Interviewer: The target is a head decoration protein from Streptomycetaceae: MRDRTLHHLERSGLSIQPYTTSVTVTANRDWLASRHGTDSTETITLDLTNLTKNTHYLEPTAGQPHGYVRSGVPVGRIAASGLYGAYDPAAKDGREVLAGLVYAEAPFTPGTTKVPAALFWHGTVNTAKIPGGIDPAKIAPSPAGAQIRFLGAVSA

The starting design is a 73-residue minibinder: QNLGFTFDIGEFLANGGDEAIFRRAVRRRRRRIRRMERARGFSDDERENVRIIEAKMRMLRAMLRQLAEQLRQ

Computed backbone of the complex, before any changes:
């Protein structure tokens, strides 16, 4: 067991705060219309400062000391940093190109703004179920963009 | 049903952020999922749920690595 590792950290003067004990992982994929593309996701890094609280992510709470980015959030790659923020067709920093959707809820700890995530870039989705909504008519084609079929009516 | 994954982050940190603890938990869950599938099979919905839960487990692993790194600094 690795009790010696924690003991060494304590001896160096580092204060180890208790983390809330358990996390439970369940499915949340209402936006996903088929299995196509779900085994080809890419690993990306999200920039929380370019996402919208409550719409795209939830902050940590007393009962859950980690936050999470919602599954299905549409994202684009910020050219200057290589990080991913909210898809925005009016942006001029690279986020105007839809890179894909966040495949699985992505947890993050307090004080963290760079969050690893899985990118769903190819497949079929239920448009009405996308957090924050999306207007497929505004999605410009791009070689760097997602290859996604958008089914159904857009979300209000 | 019990396709999910529950992990004790407090235990992980109390043991110095040892990834072997996480790997053992993942292995135990994988064996349970395989036994369930052999015994009763999975619907298409259940198969998709297994896949997305596994993606969330990978993201949790990434968060746990960040926590362990913070312990060493």
């Amino acid at each position: 067991m690795r009790d010696r590792t924690l003991h060494h950290l304590e001896r160096s003067g580092l204060s180890i705060q208790p983390y809330t004990t358990s996390v439970t992982v369940t499915a949340n994929r209402d936006w996903l219309a088929s299995r196509h593309g779900t085994d080809s996701t890419e690993t990306i890094t999200l920039d929380l400062t370019n996402l919208t609280k409550n719409t795209h992510y939830l902050e940590p709470t007393a009962g859950q000391p980690h936050g999470y980015v919602r599954s299905g959030v549409p994202v684009g790659r910020i050219a200057a940093s290589g990080l991913y923020g909210a898809y925005d067709p009016a942006a001029k920093d690279g986020r105007e190109v839809l890179a894909g959707l966040v495949y699985a809820e992505a947890p993050f700890t307090p004080g963290t703004t760079k969050v690893p995530a899985a990118l769903f870039w190819h497949g079929t989705v239920n448009t009405a179920k996308i957090p924050g909504g999306i207007d497929p008519a505004k999605i410009a084609p791009s070689p760097a963009g997602a290859q996604i079929r958008f089914l159904g009516a857009v979300s209000a | 049903q019990n396709l999910g994954f529950t992990f004790d982050i407090g235990e992980f940190l109390a043991n110095g952020g040892d990834e072997a603890i996480f790997r053992r938990a993942v292995r135990r869950r994988r064996r349970r999922i395989r036994r369930m599938e052999r015994a009763r099979g999975f619907s298409d919905d259940e198969r998709e749920n297994v896949r997305i839960i596994e993606a969330k487990m990978r993201m949790l692993r990434a968060m746990l690595r960040q926590l362990a790194e913070q312990l060493r600094q």

Where do they meet?

Designer: All structures and outcomes here are computed predictions, not measurements. The binder's strand pairs with the target's strand at Val23 and Val25. Its third helix runs from the target's charged Arg29 and Arg35, past Tyr103 and Ala104, to a largely nonpolar patch around Pro107 and Pro116.

Interviewer: What does Lys56Gly, in that helix, do?

Designer: Predicted affinity increases sharply, making this the best design so far. Lys56 lay against the target's Val25, Ala104 and Glu105, with a salt bridge to Glu105 and a hydrogen bond to Thr26's backbone. Glycine gives up both bonds and only grazes the surface. Elsewhere, binder Glu48 gains a hydrogen bond to Thr38 and leaves Arg35. I infer that lysine's bulk cost more than its bonds repaid, and that glycine lets the helix settle.

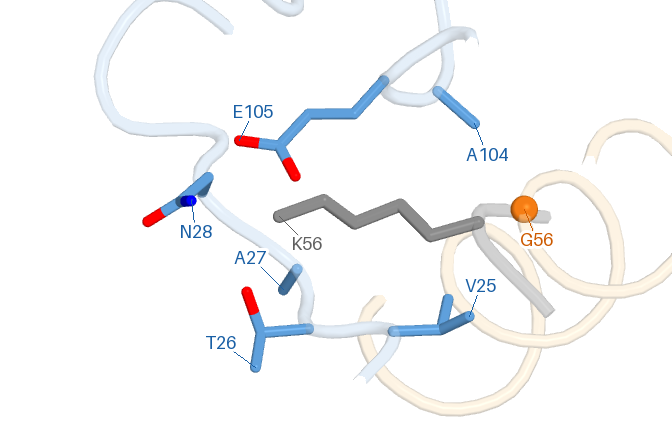
Lys56Gly near Val25, Thr26, Ala104 and Glu105, with the old side chain gray, the new one orange and target residues blue. Each close-up shows one of several predicted models, with close polar atoms joined by dashes; the description keeps to bonds found in a majority of the models.

Interviewer: And Asn49Asp, earlier in the same helix?

Designer: Predicted binding is stronger, so it joins Gly56 in the best design so far. The residue still rests on the target's Ala27, but its hydrogen bond to Arg29 becomes a salt bridge. Adding negative charge without changing shape probably suits that arginine, even though binder Gly10 loses a backbone bond to Thr21.

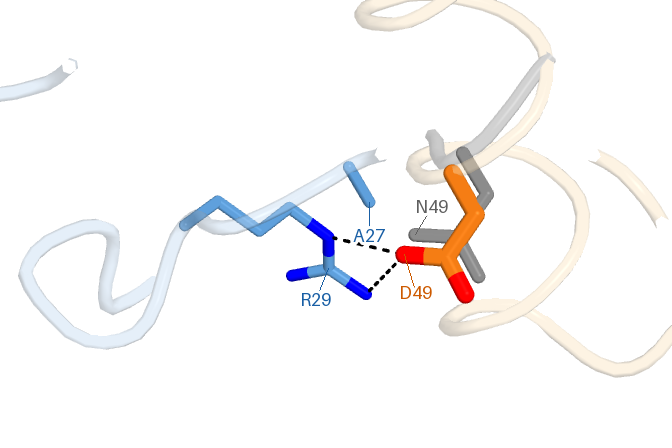
Asn49Asp with the target's Ala27 and Arg29.

Interviewer: What about Glu11Arg, in the first helix?

Designer: It is predicted to be harmless, but no improvement, so it is not kept. Neither side chain contacts the target consistently, which may be why reversing the charge matters so little.

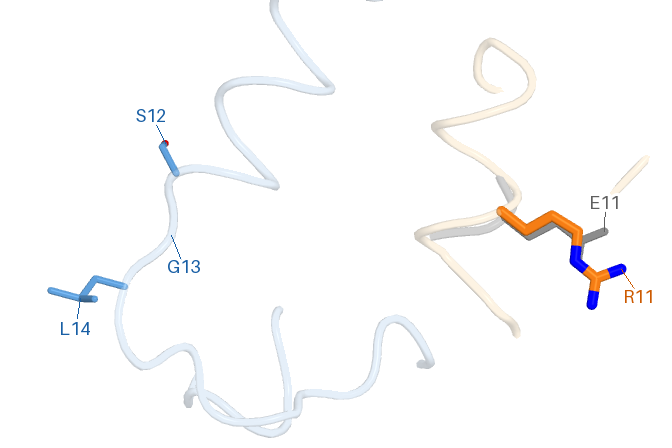
Glu11Arg with the target's Ser12, Gly13 and Leu14.

Interviewer: How does Phe7Lys, in the strand, fare?

Designer: Predicted binding is far weaker, and Phe7 stays. It formed a backbone hydrogen bond with the target's Val23, whereas the variant cannot be placed reliably. Lysine has the same backbone, so that contact doesn't explain the loss. The ring may help hold the binder's strand in shape.

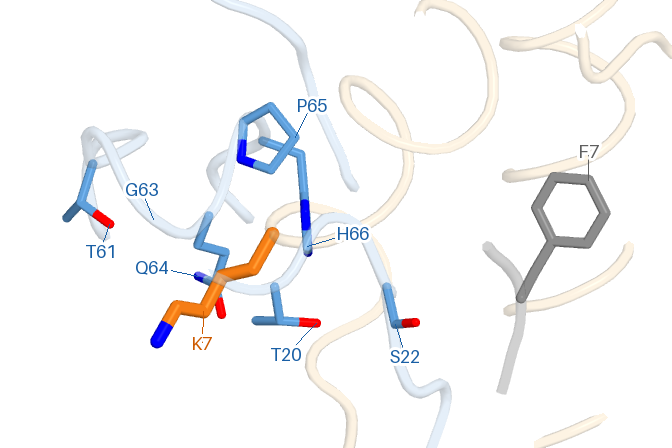
Phe7Lys laid onto the earlier pose, near the target's Thr20, Ser22, Pro65 and His66.

Interviewer: The next step combines Asp45Ser, Met59Thr and Leu60Asp.

Designer: Together they are predicted to be very harmful and are dropped. Asp45 had a salt bridge to the target's Arg29, Met59 touched Ala117, and Leu60 touched Val23 and Pro107. No dependable binding position remains. Removing the acid or putting charge against nonpolar residues could each hurt, but this step cannot separate them.

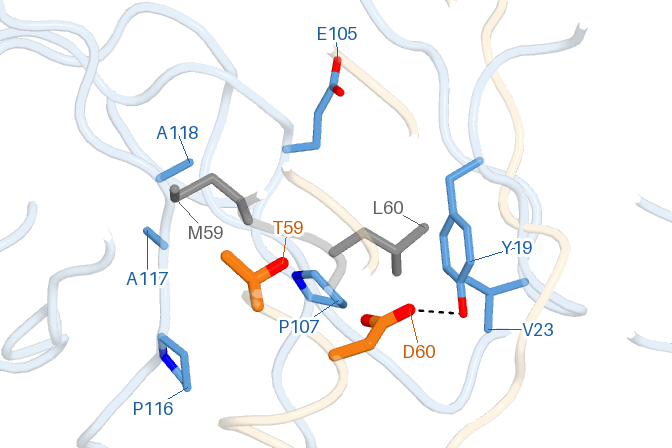
Met59Thr and Leu60Asp with the target's Val23, Pro107, Pro116 and Ala117.

Interviewer: And Phe7Gln with Gly56Tyr and Gln66Asp?

Designer: Predicted affinity decreases steeply, so none is kept. Phe7 paired with the target's Val23, Gly56 skimmed Val25, Ala104 and Glu105, and Gln66 rested on Pro116. The variant's placement is uncertain. Tyrosine may crowd the space glycine opened, though replacing Phe7 could be enough on its own.

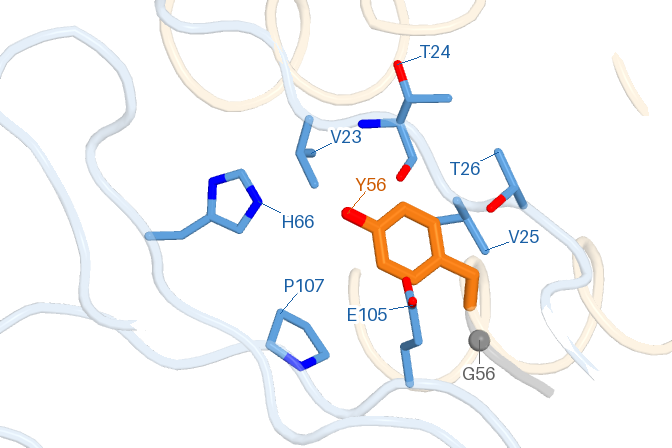
Gly56Tyr laid onto the earlier pose, near the target's Val25, Thr26 and Glu105.

Interviewer: What happens with Glu48Gln, Ala55Gly and Leu60Lys?

Designer: The set is predicted to be very harmful and is discarded. Glu48 lay against the target's Arg29 and Leu32 and hydrogen-bonded to Thr38 and Tyr103. Ala55 touched Tyr103, and Leu60 touched Val23 and Pro107. The new complex is too uncertain to read. Losing an acid near arginine, loosening the helix with glycine and burying a lysine are all possible causes.

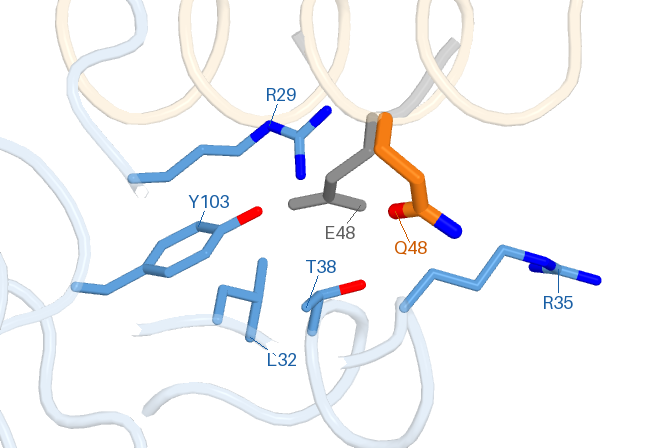
Glu48Gln laid onto the earlier pose, among the target's Arg29, Leu32, Arg35, Thr38 and Tyr103.

Interviewer: What does Phe7His do?

Designer: Predicted binding is much weaker, and the mutation is dropped. With no reliable placement, the backbone bond to the target's Val23 cannot be confirmed. Histidine is aromatic but smaller and more polar, so I suspect this position needs a large hydrophobic group, although the contacts don't show why.

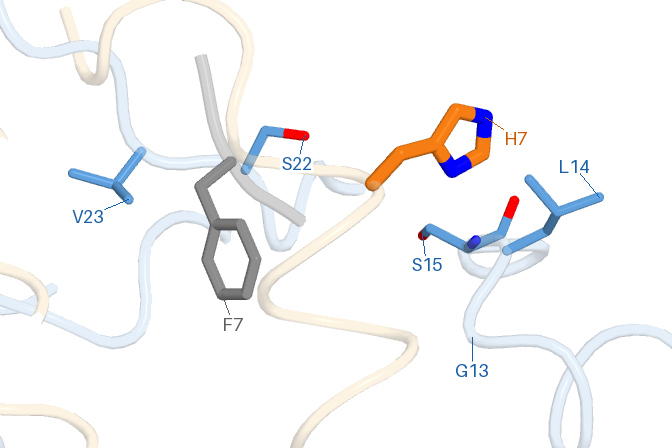
Phe7His laid onto the earlier pose, near the target's Leu14, Ser22 and Val23.

Interviewer: And Arg51Glu, in the third helix?

Designer: Predicted affinity is essentially unchanged, so Arg51 remains. Arginine sat near the target's like-charged Arg35, but formed a salt bridge with Asp39. Glutamate bridges to Arg35 instead, and both hydrogen-bond to Thr38. With a partner available for either charge, the exchange seems to balance out.

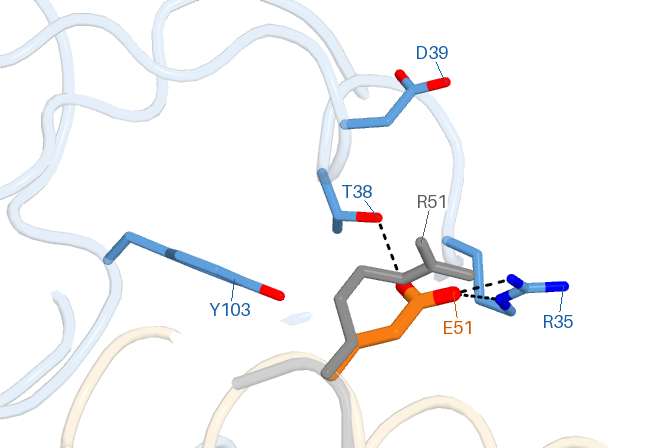
Arg51Glu with the target's Arg35, Thr38, Asp39 and Tyr103.

Interviewer: How about Thr6Phe, Asn15Thr and Leu60Trp together?

Designer: They are predicted to be harmless overall, without displacing the best design so far. Binder position 6 trades a hydrogen bond to the target's Thr24 for packing against it, and position 15 has no lasting contact either way. Trp60 keeps leucine's contacts with Val23 and Pro107 and reaches Val25 and His66. There appears to be room for a larger hydrophobic residue, though gains and losses could be cancelling.

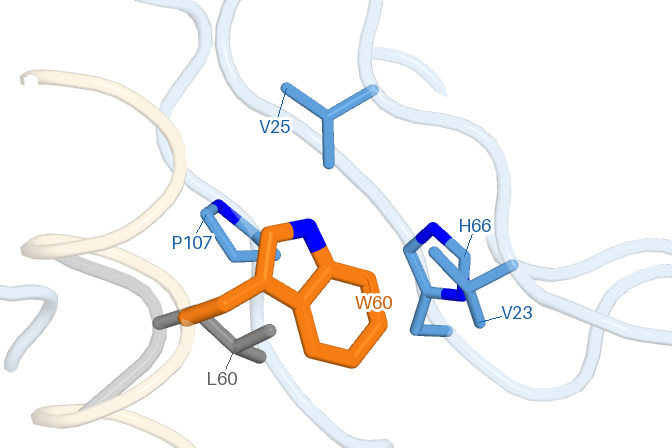
Leu60Trp with the target's Val23, Val25, His66 and Pro107.

Interviewer: What comes of Thr6Glu, Asp45Asn and Ile53Phe?

Designer: Predicted affinity decreases greatly, and all are dropped. Thr6 hydrogen-bonded to the target's Thr24, Asp45 paired with Arg29, and Ile53 lay on Thr26 and Ala27. The variant has no trustworthy arrangement. Asparagine cannot keep the salt bridge and phenylalanine may be too bulky, but no single mutation can be blamed.

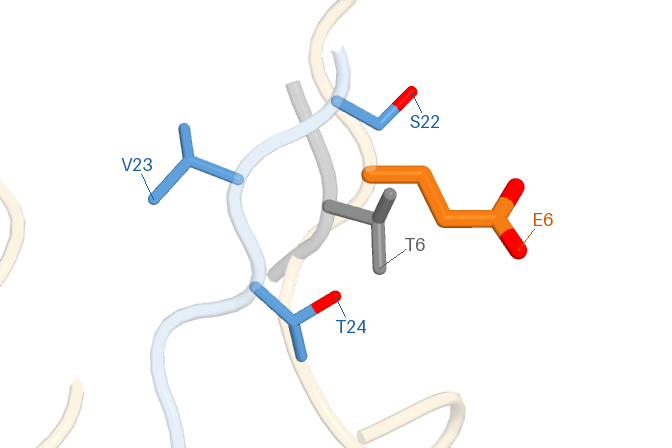
Thr6Glu laid onto the earlier pose, beside the target's Ser22, Val23 and Thr24.

Interviewer: And Glu11Asp, Ala55Pro and Leu67Ile?

Designer: Predicted binding is far weaker, so the set is left behind. Binder positions 55 and 67 still touch the target's Tyr103 and Thr109, respectively, and Asp11 gains a salt bridge to Arg2. However, the binder shifts and its Arg51 loses packing against Thr38. Proline disrupts a helix's backbone hydrogen bonds, making it my main suspect, though it is not tested alone.

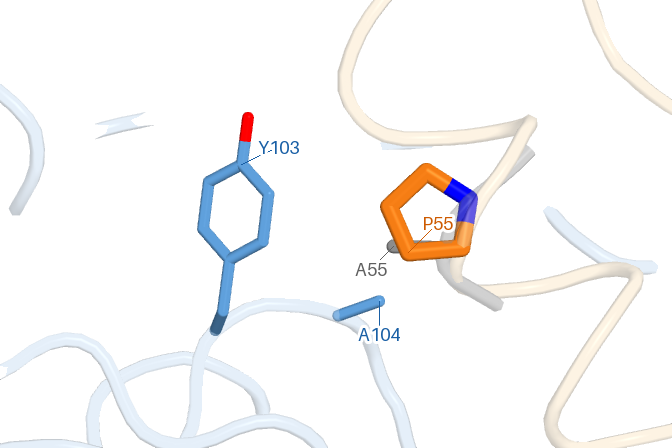
Ala55Pro with the target's Tyr103 and Ala104.

Interviewer: What about Asp8Asn, in the strand?

Designer: Predicted binding stays about the same, and Asp8 is retained. Aspartate hydrogen-bonded to the target's Thr21, while asparagine only brushes Thr21 and Ser22. That bond apparently contributes little.

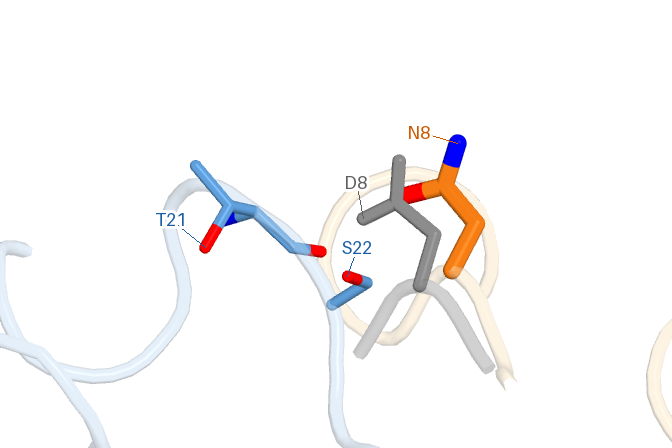
Asp8Asn near the target's Thr21 and Ser22, with the old binder laid onto the new pose.

Interviewer: How does the step with Ile9Val, Gly10Asp and Gly56Val turn out?

Designer: It is predicted to be very harmful and is not carried forward. Val9 keeps isoleucine's contacts with the target's Thr21 and Val23, Asp10 adds a hydrogen bond to Thr21, and Val56 presses against Val25, Ala104 and Glu105, which glycine merely skimmed. Added contacts therefore don't guarantee improvement. Crowding at position 56 would fit the lysine and tyrosine results, but the other mutations may contribute.

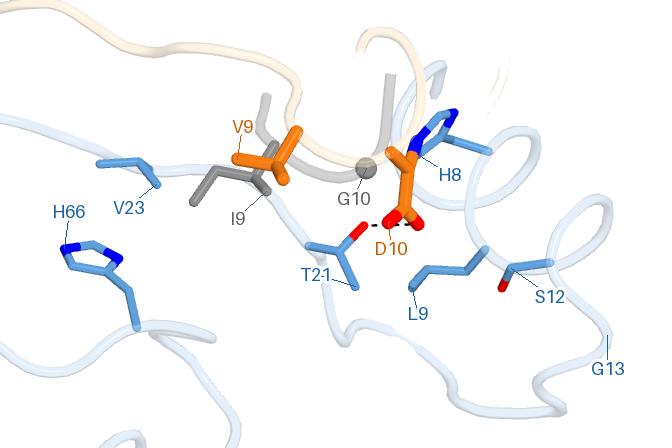
Gly10Asp and Ile9Val with the target's Thr21, Val23 and His66.

Interviewer: What does Met59Phe do on its own?

Designer: Predicted affinity decreases sharply, so it is dropped. Methionine rested on the target's Ala117, and the variant lacks a convincing position. A rigid ring may fit this patch less easily than a flexible chain.

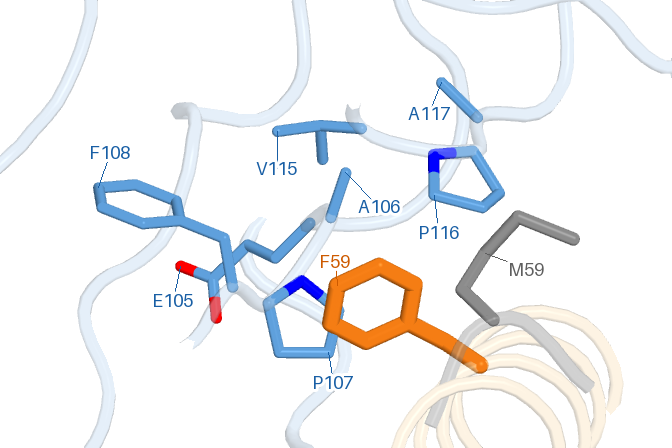
Met59Phe laid onto the earlier pose, near the target's Ala106, Pro107, Pro116 and Ala117.

Interviewer: And Ile52Ala?

Designer: That is predicted to be very harmful, and Ile52 stays. It nestled among the target's Ala27, Arg29, Tyr103 and Ala104, whereas the alanine variant cannot be positioned with confidence. The short side chain probably leaves a gap where isoleucine linked two target loops.

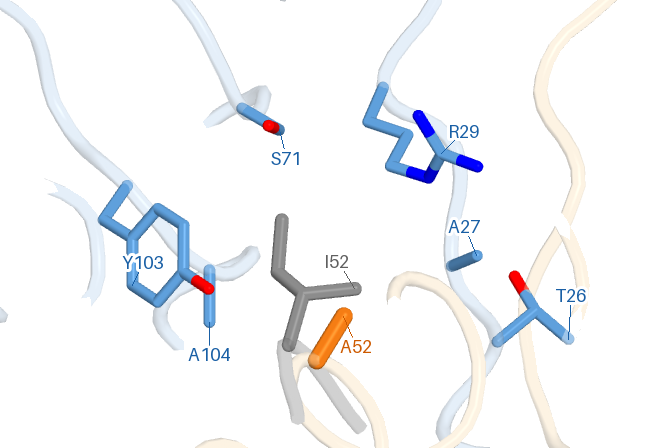
Ile52Ala laid onto the earlier pose, among the target's Ala27, Arg29, Tyr103 and Ala104.

Interviewer: What if Met59Phe comes with Thr6Met and Glu11Gln?

Designer: Predicted binding is weaker than for the best design so far, so the set is dropped. Met6 loses threonine's hydrogen bond to the target's Thr24, and position 11 still has no stable contact. This time Phe59 finds a place against Pro107, Pro116, Ala117 and Ala118, while binder Ala62 loses Pro116. The ring can evidently fit, perhaps at its neighbour's expense. The contacts don't explain why the loss is milder than with Met59Phe alone.

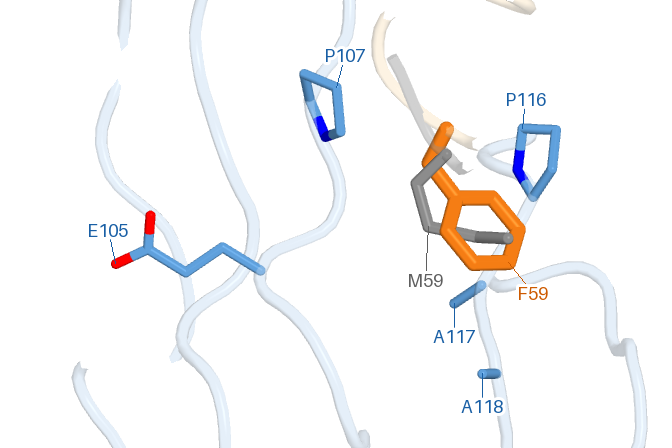
Met59Phe with the target's Pro107, Pro116, Ala117 and Ala118.

Interviewer: And Gly4Ser, Met59Leu and Leu71Ala?

Designer: Predicted affinity increases, and all are kept. Leu59 extends methionine's contact with the target's Ala117 to Ala104, Ala106 and Pro116. Ser4, in a loop, only brushes the target's strand, much as glycine did, and position 71 has no steady contact before or after. Binder Asp44 also gains a salt bridge to Arg35, while Leu60 loses Pro107. Leucine's compact fit is a plausible cause, but this step doesn't isolate it.

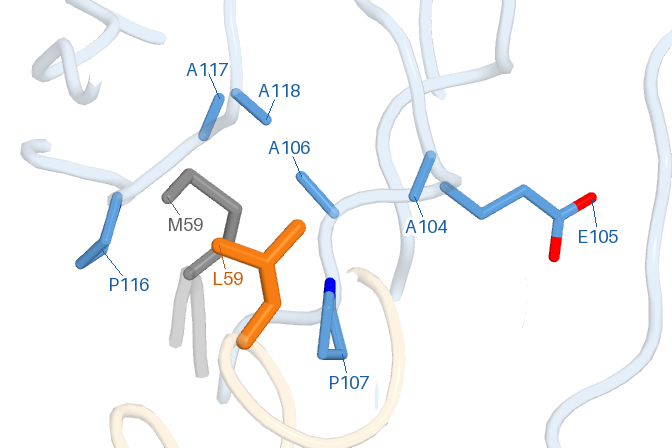
Met59Leu with the target's Ala104, Ala106, Pro116 and Ala117.

Interviewer: Which design is best overall?

Designer: That one, carrying Gly4Ser, Asn49Asp, Lys56Gly, Met59Leu and Leu71Ala. Its predicted binding is far stronger than the starting design's, and its interface is confidently modelled.

Its sequence is: QNLSFTFDIGEFLANGGDEAIFRRAVRRRRRRIRRMERARGFSDDEREDVRIIEAGMRLLRAMLRQLAEQARQ

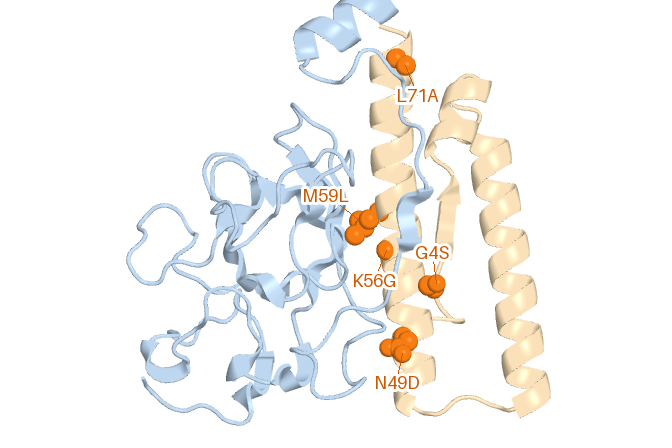
The final complex, with the target pale blue, the binder pale orange and side chains that differ from the start as orange spheres.

Interviewer: What does this target want from a binder?

Designer: The predictions favor a strand, through binder Phe5 and Phe7, paired with the target's Val25 and Val23, alongside a close-fitting helix. On that helix, they favor acids at 44, 45, 48 and 49 facing the target's Arg29 and Arg35, with direct evidence for Asp49. Single mutations also support phenylalanine at 7, isoleucine's bulk at 52 and glycine at 56. Hydrophobic residues at 59, 60 and 63 cover the patch around Val23, Pro107 and Pro116, with leucine at 59 in the best design. Binder positions 8, 11 and 51 tolerate the charge changes tried singly.

The predictions argue against polar replacements for Phe7, shrinking Ile52 and phenylalanine at 59, and Lys56 is better replaced despite its salt bridge. Less certainly, since the evidence comes from combined mutations, they discourage other bulky residues at 56, charge at 60, removing the acids at 45 or 48, and proline within the helix.